Side-chain replacements in a minibinder against a LUD domain

The site on this LUD domain-containing protein from Pseudomonadota posed a mixed chemical problem. A β-strand offered backbone groups for hydrogen bonding, while aromatic and aliphatic side chains lay nearby among polar loops. A 65-residue minibinder had to cover the nonpolar surface without stranding the polar groups it buried.

Target sequence: MTDARSEILQAVRSSLDLGEQRSASRVALVEKRISASEAHVQPLVEDPLIQQFCDKHAAVHGTYERVAGLTEVPSAILRHLTAKEIPIELLVGQGELLDAVLWPSDMSVEKRPATVDDSVAISEAYAGIAETGTLVLLSGQKRWTSHNFLPDDHIIILDSTLIVRHQEDIWTRLRALPDGLPRVVNLITGPSKTADVEQTVQYGAHGPRRLHLIVVEG

Starting binder: VRELDPNEPIVIDNNGSGFKDLEEVEYIVTPDGEQYFVFILVDEDGRRWRLVLDEYGNVLDFRRI

Predicted structure:
């Protein structure tokens, strides 16, 4: 249990950040991370938990990139989409990190529900589960469920401090939310496999074919 | 039945991480432009459940089928 204290402190911080603390102190924390990202020129710190998550995510056919700070997120998205020749026309959901991103003016960014014609959605994960490579997403105001299921390309940003070791750690955090336990939780482990089950179900409502993770470490 | 306590979260699990598995999702747009999602979820015992969410993720209906 030598590292259990660090995980507990991380869970408490995450609960405070999500539950009641979209205040000036949370904005200051995000701004501090933005400033610190330029100071993090060095390679990312070795962290077995982060690497375990990334390895498990890759094992189920996800792709990922680890970045040192929030200011690197737009360029990481651009690298991914350009390499796959996917249009730079982004639907962006609400999130503590995502709301602080400064999008270059040449990126088309919209904050609205997806339609079947939209190719890319960017979401912020609530947490990551290292033992399975599972991303935890919560729907809500401006965190549209359509972003999880309609675009073929789903890019998820994840605060590396929100990676937990085991799935049960998530339920403890969710129960501690000030607004109470969320009614619905989305667990996403790799890109969609539903195309094999029901090919004619609905308008592209089968989950993304590609799942790209950006782990923000600073 | 008991495994789906109303006080526990409804889990939409795309790849079977040990909770209800997503089998099917239908996307519905009303004439007024509101979005709804209908999910068919399969629990560990093979029971099927129908979940209806609005665009904000509010549960409009949840029942065994």
């Amino acid at each position: 249990m030598t590292d259990a204290r660090s995980e507990i402190l991380q869970a408490v911080r995450s609960s405070l950040d999500l539950g009641e603390q979209r205040s000036a102190s949370r904005v200051a924390l995000v701004e501090k991370r933005i400033s610190a990202s330029e100071a993090h020129v060095q390679p990312l710190v070795e962290d077995p938990l982060i690497q375990q998550f990334c390895d498990k995510h890759a094992a189920v056919h996800g792709t990922y990139e680890r970045v040192a700070g929030l200011t690197e997120v737009p360029s990481a998205i651009l690298r991914h989409l350009t390499a796959k020749e996917i249009p730079i026309e982004l639907l962006v959901g609400q999130g503590e990190l995502l709301d602080a991103v400064l999008w270059p003016s040449d990126m088309s960014v919209e904050k609205r529900p997806a339609t079947v014609d939209d190719s890319v959605a960017i979401s912020e994960a609530y947490a990551g589960i290292a033992e399975t490579g599972t991303l935890v997403l919560l729907s809500g105001q401006k965190r549209w469920t359509s972003h999880n299921f309609l675009p073929d390309d789903h890019i998820i940003i994840l605060d590396s401090t929100l990676i937990v070791r085991h799935q049960e750690d998530i339920w403890t955090r969710l129960r501690a939310l000030p607004d109470g336990l969320p009614r619905v939780v989305n667990l996403i482990t790799g890109p969609s496999k539903t195309a094999d089950v029901e090919q004619t179900v609905q308008y592209g409502a089968h989950g993304p074919r590609r799942l790209h993770l950006i782990v923000v470490e600073g | 039945v008991r495994e789906l306590d109303p006080n526990e979260p409804i889990v939409i699990d795309n790849n079977g991480s040990g909770f209800k598995d997503l089998e099917e999702v239908e996307y519905i747009v009303t004439p007024d432009g509101e979005q709804y999602f209908v999910f068919i979820l399969v629990d560990e015992d093979g029971r099927r459940w129908r979940l209806v969410l609005d665009e904000y993720g509010n549960v409009l209906d949840f029942r065994r089928i």

All structures, and all judgments of whether binding rose, fell or held, came from computation rather than measurement. Each variant was built from the best design so far and compared with it. Residues numbered above 100 belong to the target, and the rest to the binder unless marked otherwise.

The first variant had asparagine in place of Ser17, a loop residue that grazed target Thr134, Gln167, Leu187 and Thr189, and leucine in place of Val25, which lay against Ala205 from the second strand. It outperformed the starting design in silico and was carried forward. Asn17 hydrogen-bonded to Thr134 and Thr189, Leu25 additionally reached Phe149, and Asp54 and Glu55 gained hydrogen bonds around Thr145. Either longer side chain may have closed a gap.

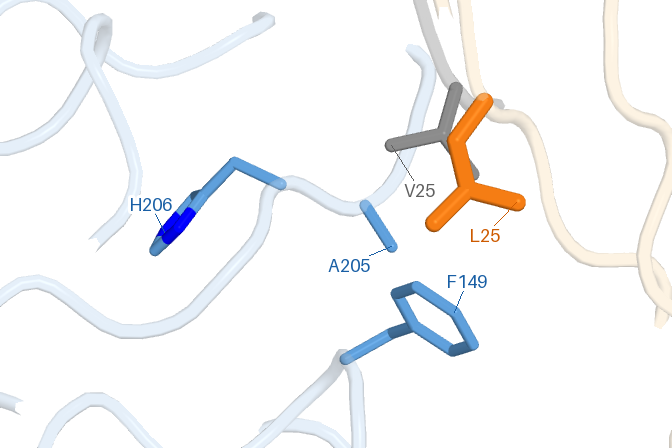
Leucine in place of Val25 near target Phe149, Ala205 and His206, with the old side chain gray, the new one orange and target residues blue. Throughout, dashed lines are the polar contacts of just the one model drawn; the text goes by what most predictions agree on, which may be fewer bonds.

Aspartate was next put in place of Asn7, which brushed target Leu181 from a loop, and valine in place of Glu23, a second-strand residue without a stable partner. The pair was predicted to be harmless but no improvement, and was not kept. The binder shifted and Asp7 formed a salt bridge with target Arg13, perhaps too exposed to add much. Val23 remained out of contact.

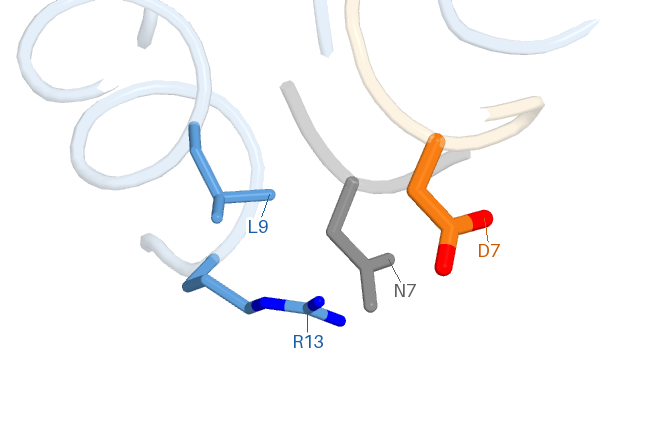
Aspartate in place of Asn7, with target Leu9 and Arg13.

One variant combined tryptophan in place of Leu25, threonine in place of Gln35, and leucine in place of both Phe37 and Phe39. These strand residues had contacted, respectively, target Phe149 and Ala205; the Ala114 backbone; Thr145, Ser146 and Leu150; and Phe149. It underperformed badly in silico. In a shifted pose, Trp25 met Leu150, Gly204 and His206, Leu37 touched only Phe149, and Thr35 and Leu39 lost contact. Enlarging one side chain while shrinking three probably spoiled the fit.

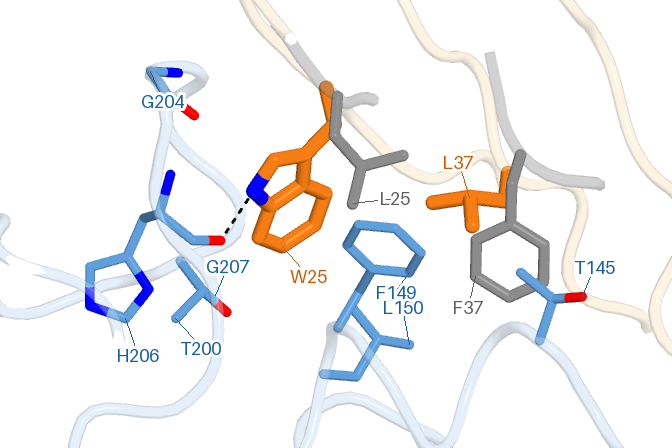
Tryptophan in place of Leu25 and leucine in place of Phe37, near target Thr145, Phe149, Leu150 and His206.

Aspartate in place of Asn7 and valine in place of Glu23 were tried again, now with methionine in place of loop residue Glu8 and tyrosine in place of Phe62 in the fifth strand. Only Asn7 had touched the target, faintly. The set was predicted to be helpful, and all four were retained. The pose moved and Met8 settled against Trp171, while the other three made little or no contact. Flexible, nonpolar methionine suits an indole ring and plausibly contributed, although it was not tested alone.

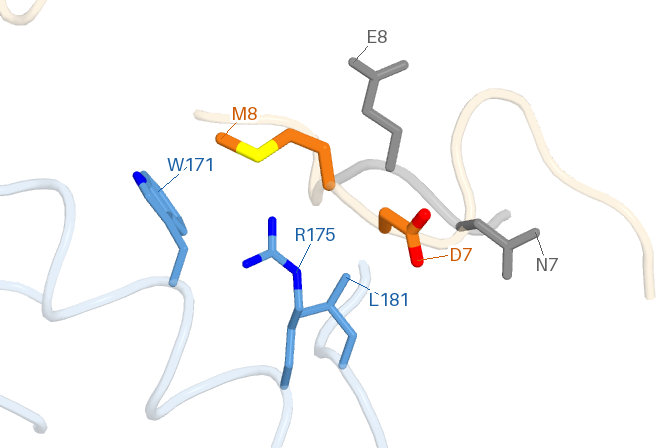
Methionine in place of Glu8 and aspartate in place of Asn7, with target Trp171, Arg175 and Leu181.

Methionine in place of Asp13, which skimmed target Leu187 from the first strand, was paired with threonine in place of Asn14. This loop asparagine made a main-chain bond with Leu187, rested on Ile188 and hydrogen-bonded through its side chain to the Thr189 and Gly190 backbone. The pair was predicted to be very harmful. Met13 packed against Leu187, but Thr14 made only main-chain bonds, and the displaced binder lost contacts at Met8, Ile12 and Asn15. Threonine probably could not stand in for the amide.

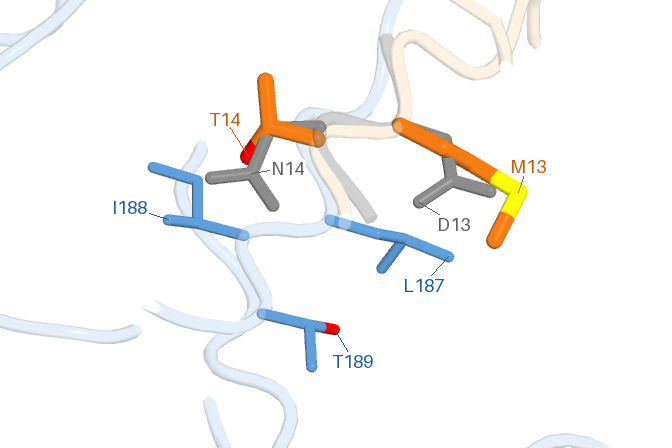
Threonine in place of Asn14 and methionine in place of Asp13 near target Leu187, Ile188 and Thr189, with the old binder superposed on the new pose.

Two loops were then altered, with tyrosine in place of Glu3, which had no lasting contact, and leucine in place of Asp54, whose backbone bonded to target Thr145. This variant underperformed in silico. Tyr3 found no partner and Leu54 kept the bond; Leu22 gained contact with Phe149, while Ile12 left Asn186. These small differences did not clearly explain the result.

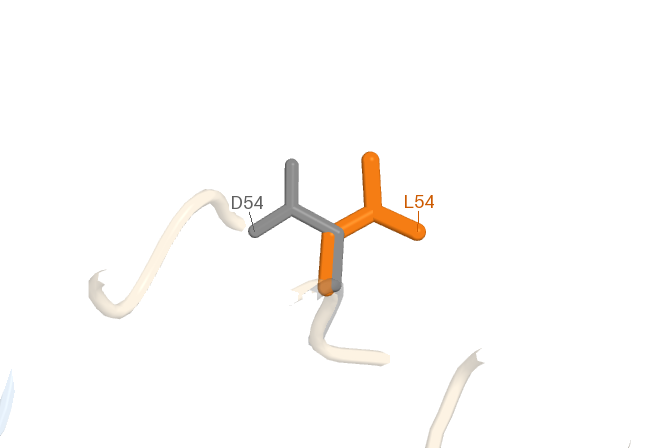
Leucine in place of Asp54, with the old binder superposed on the new pose and no target residue close enough to draw.

Glutamine in place of Phe37 changed only the third-strand ring that lay against target Thr145, Ser146 and Leu150. The predicted harm was large. Gln37 hydrogen-bonded to Ser146 but gave up the other two partners, and as the binder moved, Met8 and Phe19 both came away from Trp171. New polar bonds apparently could not replace a broad nonpolar face that helped position the binder.

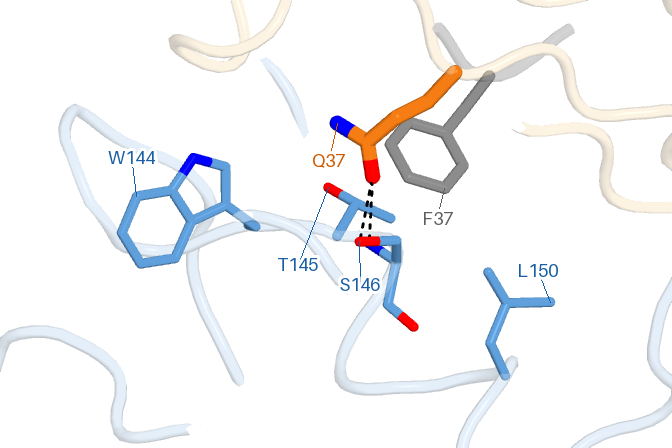
Glutamine in place of Phe37, with target Trp144, Thr145, Ser146 and Leu150.

Leucine in place of Pro9, a loop residue nestled against target Trp171, Leu181 and Val185, came with tryptophan in place of Gln35, which bonded to the Ala114 backbone. The variant underperformed severely in silico, and no reliable binding arrangement emerged. Losing proline's rigidity or crowding position 35 could have been responsible.

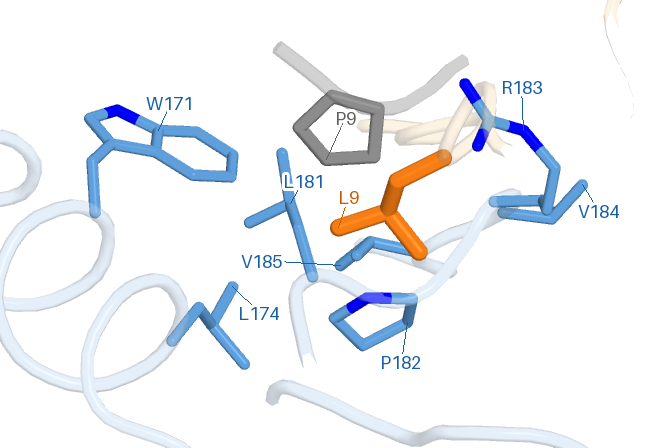
Leucine in place of Pro9 near target Trp171, Leu181 and Val185, with the variant superposed on the earlier pose.

Another variant had isoleucine in place of Asn14, the amide bonded to the target backbone at Thr189 and Gly190, and valine in place of Leu60, a fifth-strand residue with no persistent contact. Together they were predicted to be harmful. Ile14 kept the Ile188 packing and made main-chain bonds, but its side chain could not hydrogen-bond, a likely cost. Val60 stayed clear of the target, and Glu55 lost bonds to the Thr145 and Ser146 backbone.

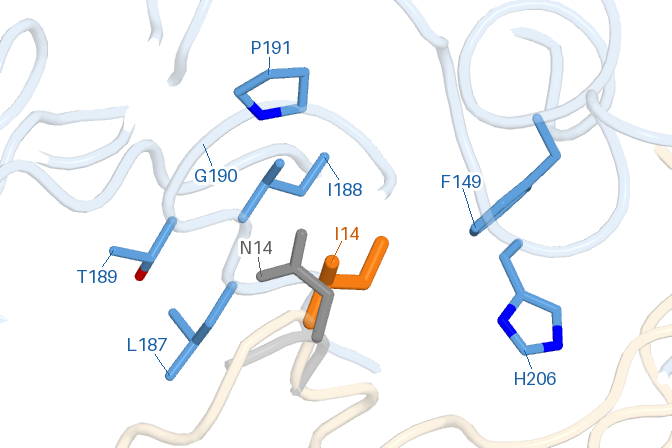
Isoleucine in place of Asn14, with target Leu187, Ile188, Thr189 and Gly190.

Four aromatic residues were exchanged together, with lysine in place of Phe19, glycine in place of Tyr27, arginine in place of Phe39 and methionine in place of Tyr56. Their rings had covered, respectively, target Gln167, Trp171 and Leu187; Val116 and Leu150; Phe149; and Gly140, Gln141 and Trp144. The combination was predicted to be very harmful, and the complex could not be modelled with confidence. Removing so much packing surface while placing charges by nonpolar patches was the probable cause.

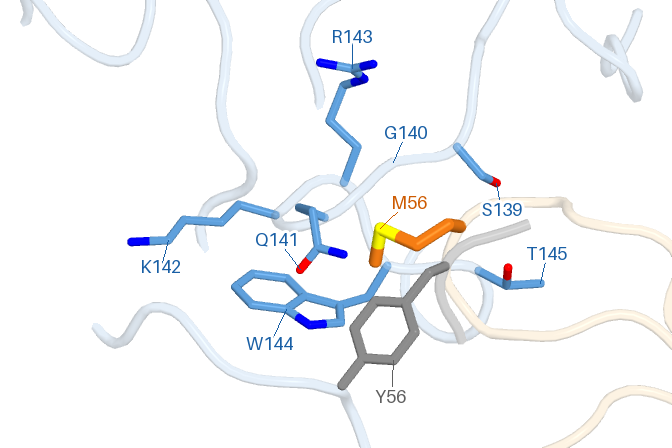
Methionine in place of Tyr56 near target Gly140, Gln141 and Trp144, with the variant superposed on the earlier pose.

Tyrosine in place of Pro6, a loop residue without a partner, was combined with isoleucine in place of both Asn14 and Phe19 and asparagine in place of Tyr27. The last three had engaged the target around Thr189, Trp171 and Leu150, respectively. In silico, this variant underperformed by a wide margin. The binder shifted, Tyr6 merely grazed Arg183, Ile14 met Phe149, Ile19 lost contact and Asn27 touched only Ala205. The loss of two rings probably compounded that of the amide.

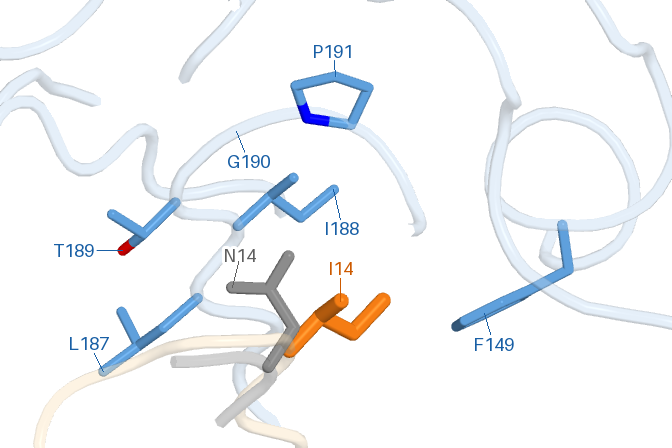
Isoleucine in place of Asn14, with target Phe149, Leu187, Ile188 and Thr189.

A further variant carried glutamate in place of Met8, threonine in place of Asn14, serine in place of Asn17 and phenylalanine in place of Tyr62. Met8 had rested on target Trp171, both asparagines had bonded to Thr189 and nearby residues, and Tyr62 had no steady partner. The set was predicted to be harmful. In an altered pose, Glu8 and Phe62 only brushed Arg183, Thr14 bonded solely to Leu187, and Ser17 disengaged. Any of the lost contacts could have mattered.

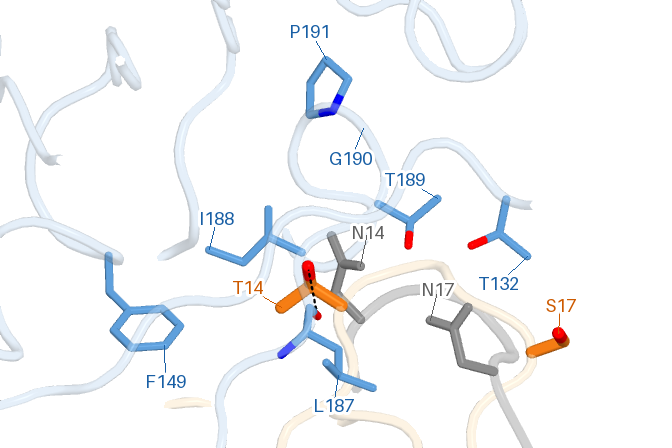
Threonine in place of Asn14 and serine in place of Asn17, near target Leu187, Ile188, Thr189 and Gly190.

Leucine in place of Asn14 was tested alone, exchanging the amide that bonded to target Thr189 and Gly190 for a hydrocarbon of similar shape. It underperformed in silico. Leu14 made main-chain bonds and still rested on Ile188, and Asn15 picked up bonds to Gly190 and Pro191, though Ile12 left Asn186. Since shape was largely preserved, the amide's hydrogen bonds appeared to matter, consistent with the threonine and isoleucine variants.

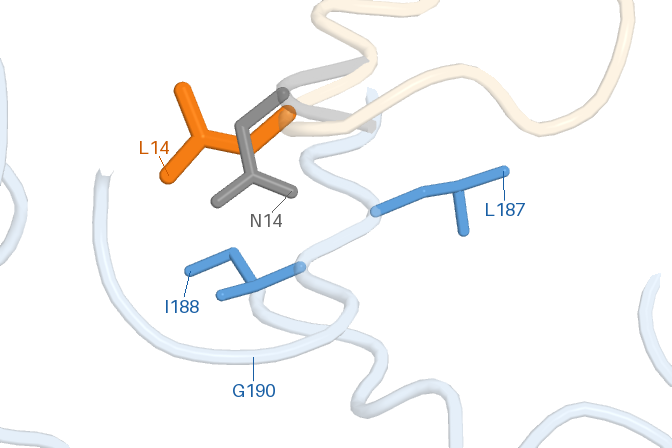
Leucine in place of Asn14 near target Leu187, Ile188 and Gly190, with the old binder superposed on the new pose.

Glutamate in place of Ile10, whose first-strand backbone paired with target Arg183 and Val185, accompanied methionine in place of Asn15, a loop residue bonded to Thr189 and Lys193. The prediction was of substantial harm. The pose changed; Glu10 kept the pairing, but Met15 only packed against Thr189. The missing hydrogen bonds, or glutamate's weaker preference for strands, may have been the reason.

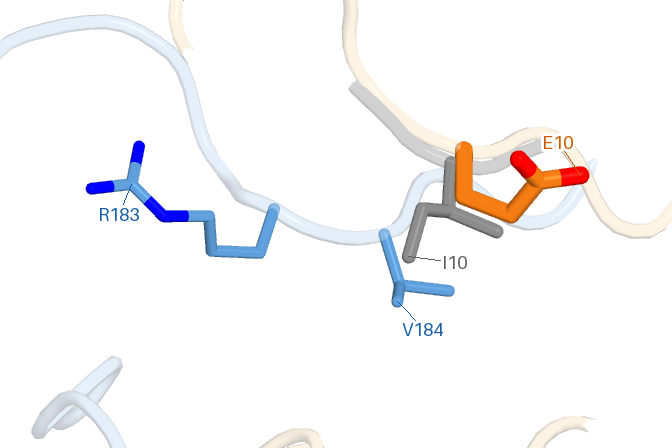
Glutamate in place of Ile10 near target Arg183 and Val184, with the old binder superposed on the new pose.

Asparagine in place of Asp13, which lightly touched target Leu187, was tried with tyrosine in place of Phe37, the ring on Thr145, Ser146 and Leu150. The variant underperformed greatly in silico. Asn13 still skimmed Leu187, but Tyr37 retained only Ser146, and the repositioned binder lost hydrogen bonds at Asn14, Gln35 and Asp54. The added hydroxyl may have fitted poorly, although Asn13 could have shared the blame.

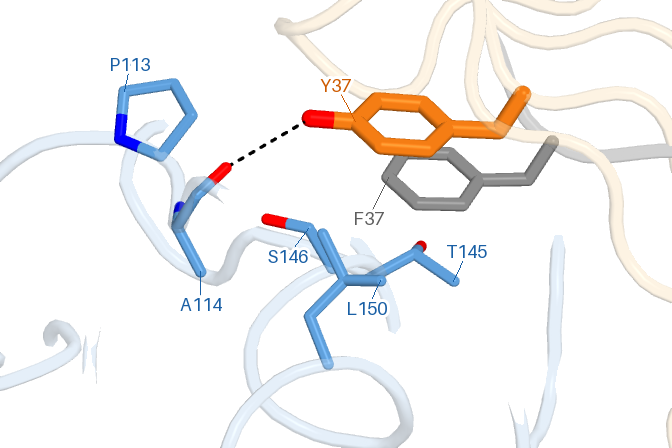
Tyrosine in place of Phe37, with target Ala114, Thr145, Ser146 and Leu150.

Isoleucine in place of Leu25 rearranged the second-strand side chain that lay against target Phe149, Ala205 and His206. This replacement was predicted to be helpful and was adopted. Ile25 kept Phe149 and His206 and gained no partner, so the contacts did not explain the improvement. Isoleucine may have combined a strand-favoring β-branch with a reach toward Phe149 that the original valine lacked.

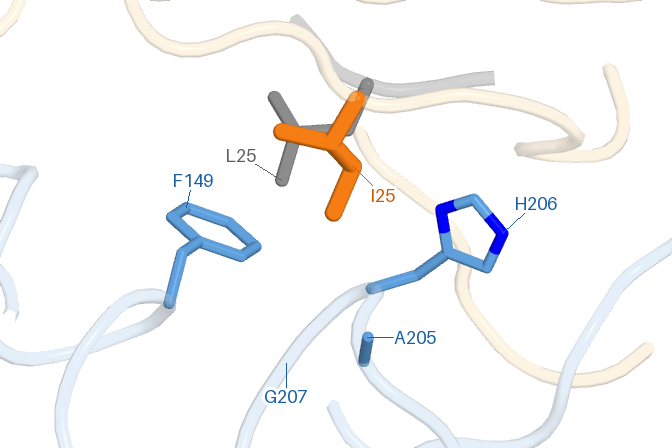
Isoleucine in place of Leu25, with target Phe149, Ala205 and His206.

Isoleucine in place of Pro9 and methionine in place of Ile12 were combined with asparagine in place of Glu55 and phenylalanine in place of Gly57. Pro9 had packed near target Trp171, and Ile12 against Val184 and Asn186. In their shared loop, Glu55 had bonded repeatedly to Thr145 and Ser146, and Gly57 had grazed Ser139, Thr145 and Val184. The variant underperformed drastically in silico and yielded no dependable pose. A ring may not have fitted where glycine sat, but no replacement could be singled out.

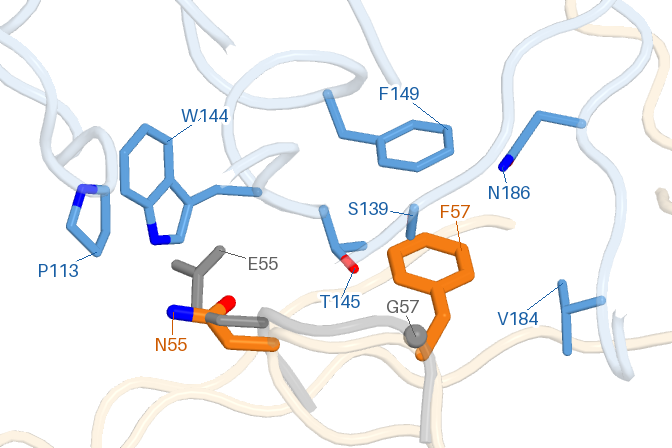
Asparagine in place of Glu55 and phenylalanine in place of Gly57 near target Trp144, Thr145 and Val184, with the variant superposed on the earlier pose.

The best design overall was the Ile25 variant, which also differed from the start by Asp7, Met8, Asn17, Val23 and Tyr62. It far outperformed the starting design in silico, with a confidently modelled interface.

Final binder: VRELDPDMPIVIDNNGNGFKDLVEIEYIVTPDGEQYFVFILVDEDGRRWRLVLDEYGNVLDYRRI

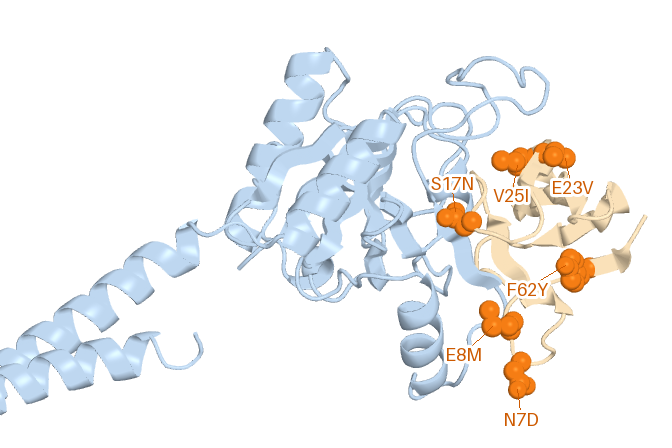
The final complex, with the target pale blue, the binder pale orange and side chains that differ from the start as orange spheres.

The predictions favored a binder whose first strand paired, through Ile10 and Ile12, with target Arg183, Val185 and Leu187, followed by a loop presenting amides at positions 14, 15 and 17 around Thr189. They favored nonpolar cover for target Trp171 from Met8, Pro9 and Phe19, and for Phe149 and Leu150 from Ile25 and the rings of Tyr27, Phe37 and Phe39. Glu55 supplied hydrogen bonds to target Thr145 and Ser146, with Tyr56 packed beside Trp144. Single replacements supported asparagine at 14, isoleucine at 25 and phenylalanine at 37; the other preferences rested on grouped changes and modelled contacts. The predictions argued against hydrocarbon or threonine at 14 and polar groups at 37 and, less certainly, against replacing Pro9, stripping away aromatic rings or adding bulk at 25, 35 and 57.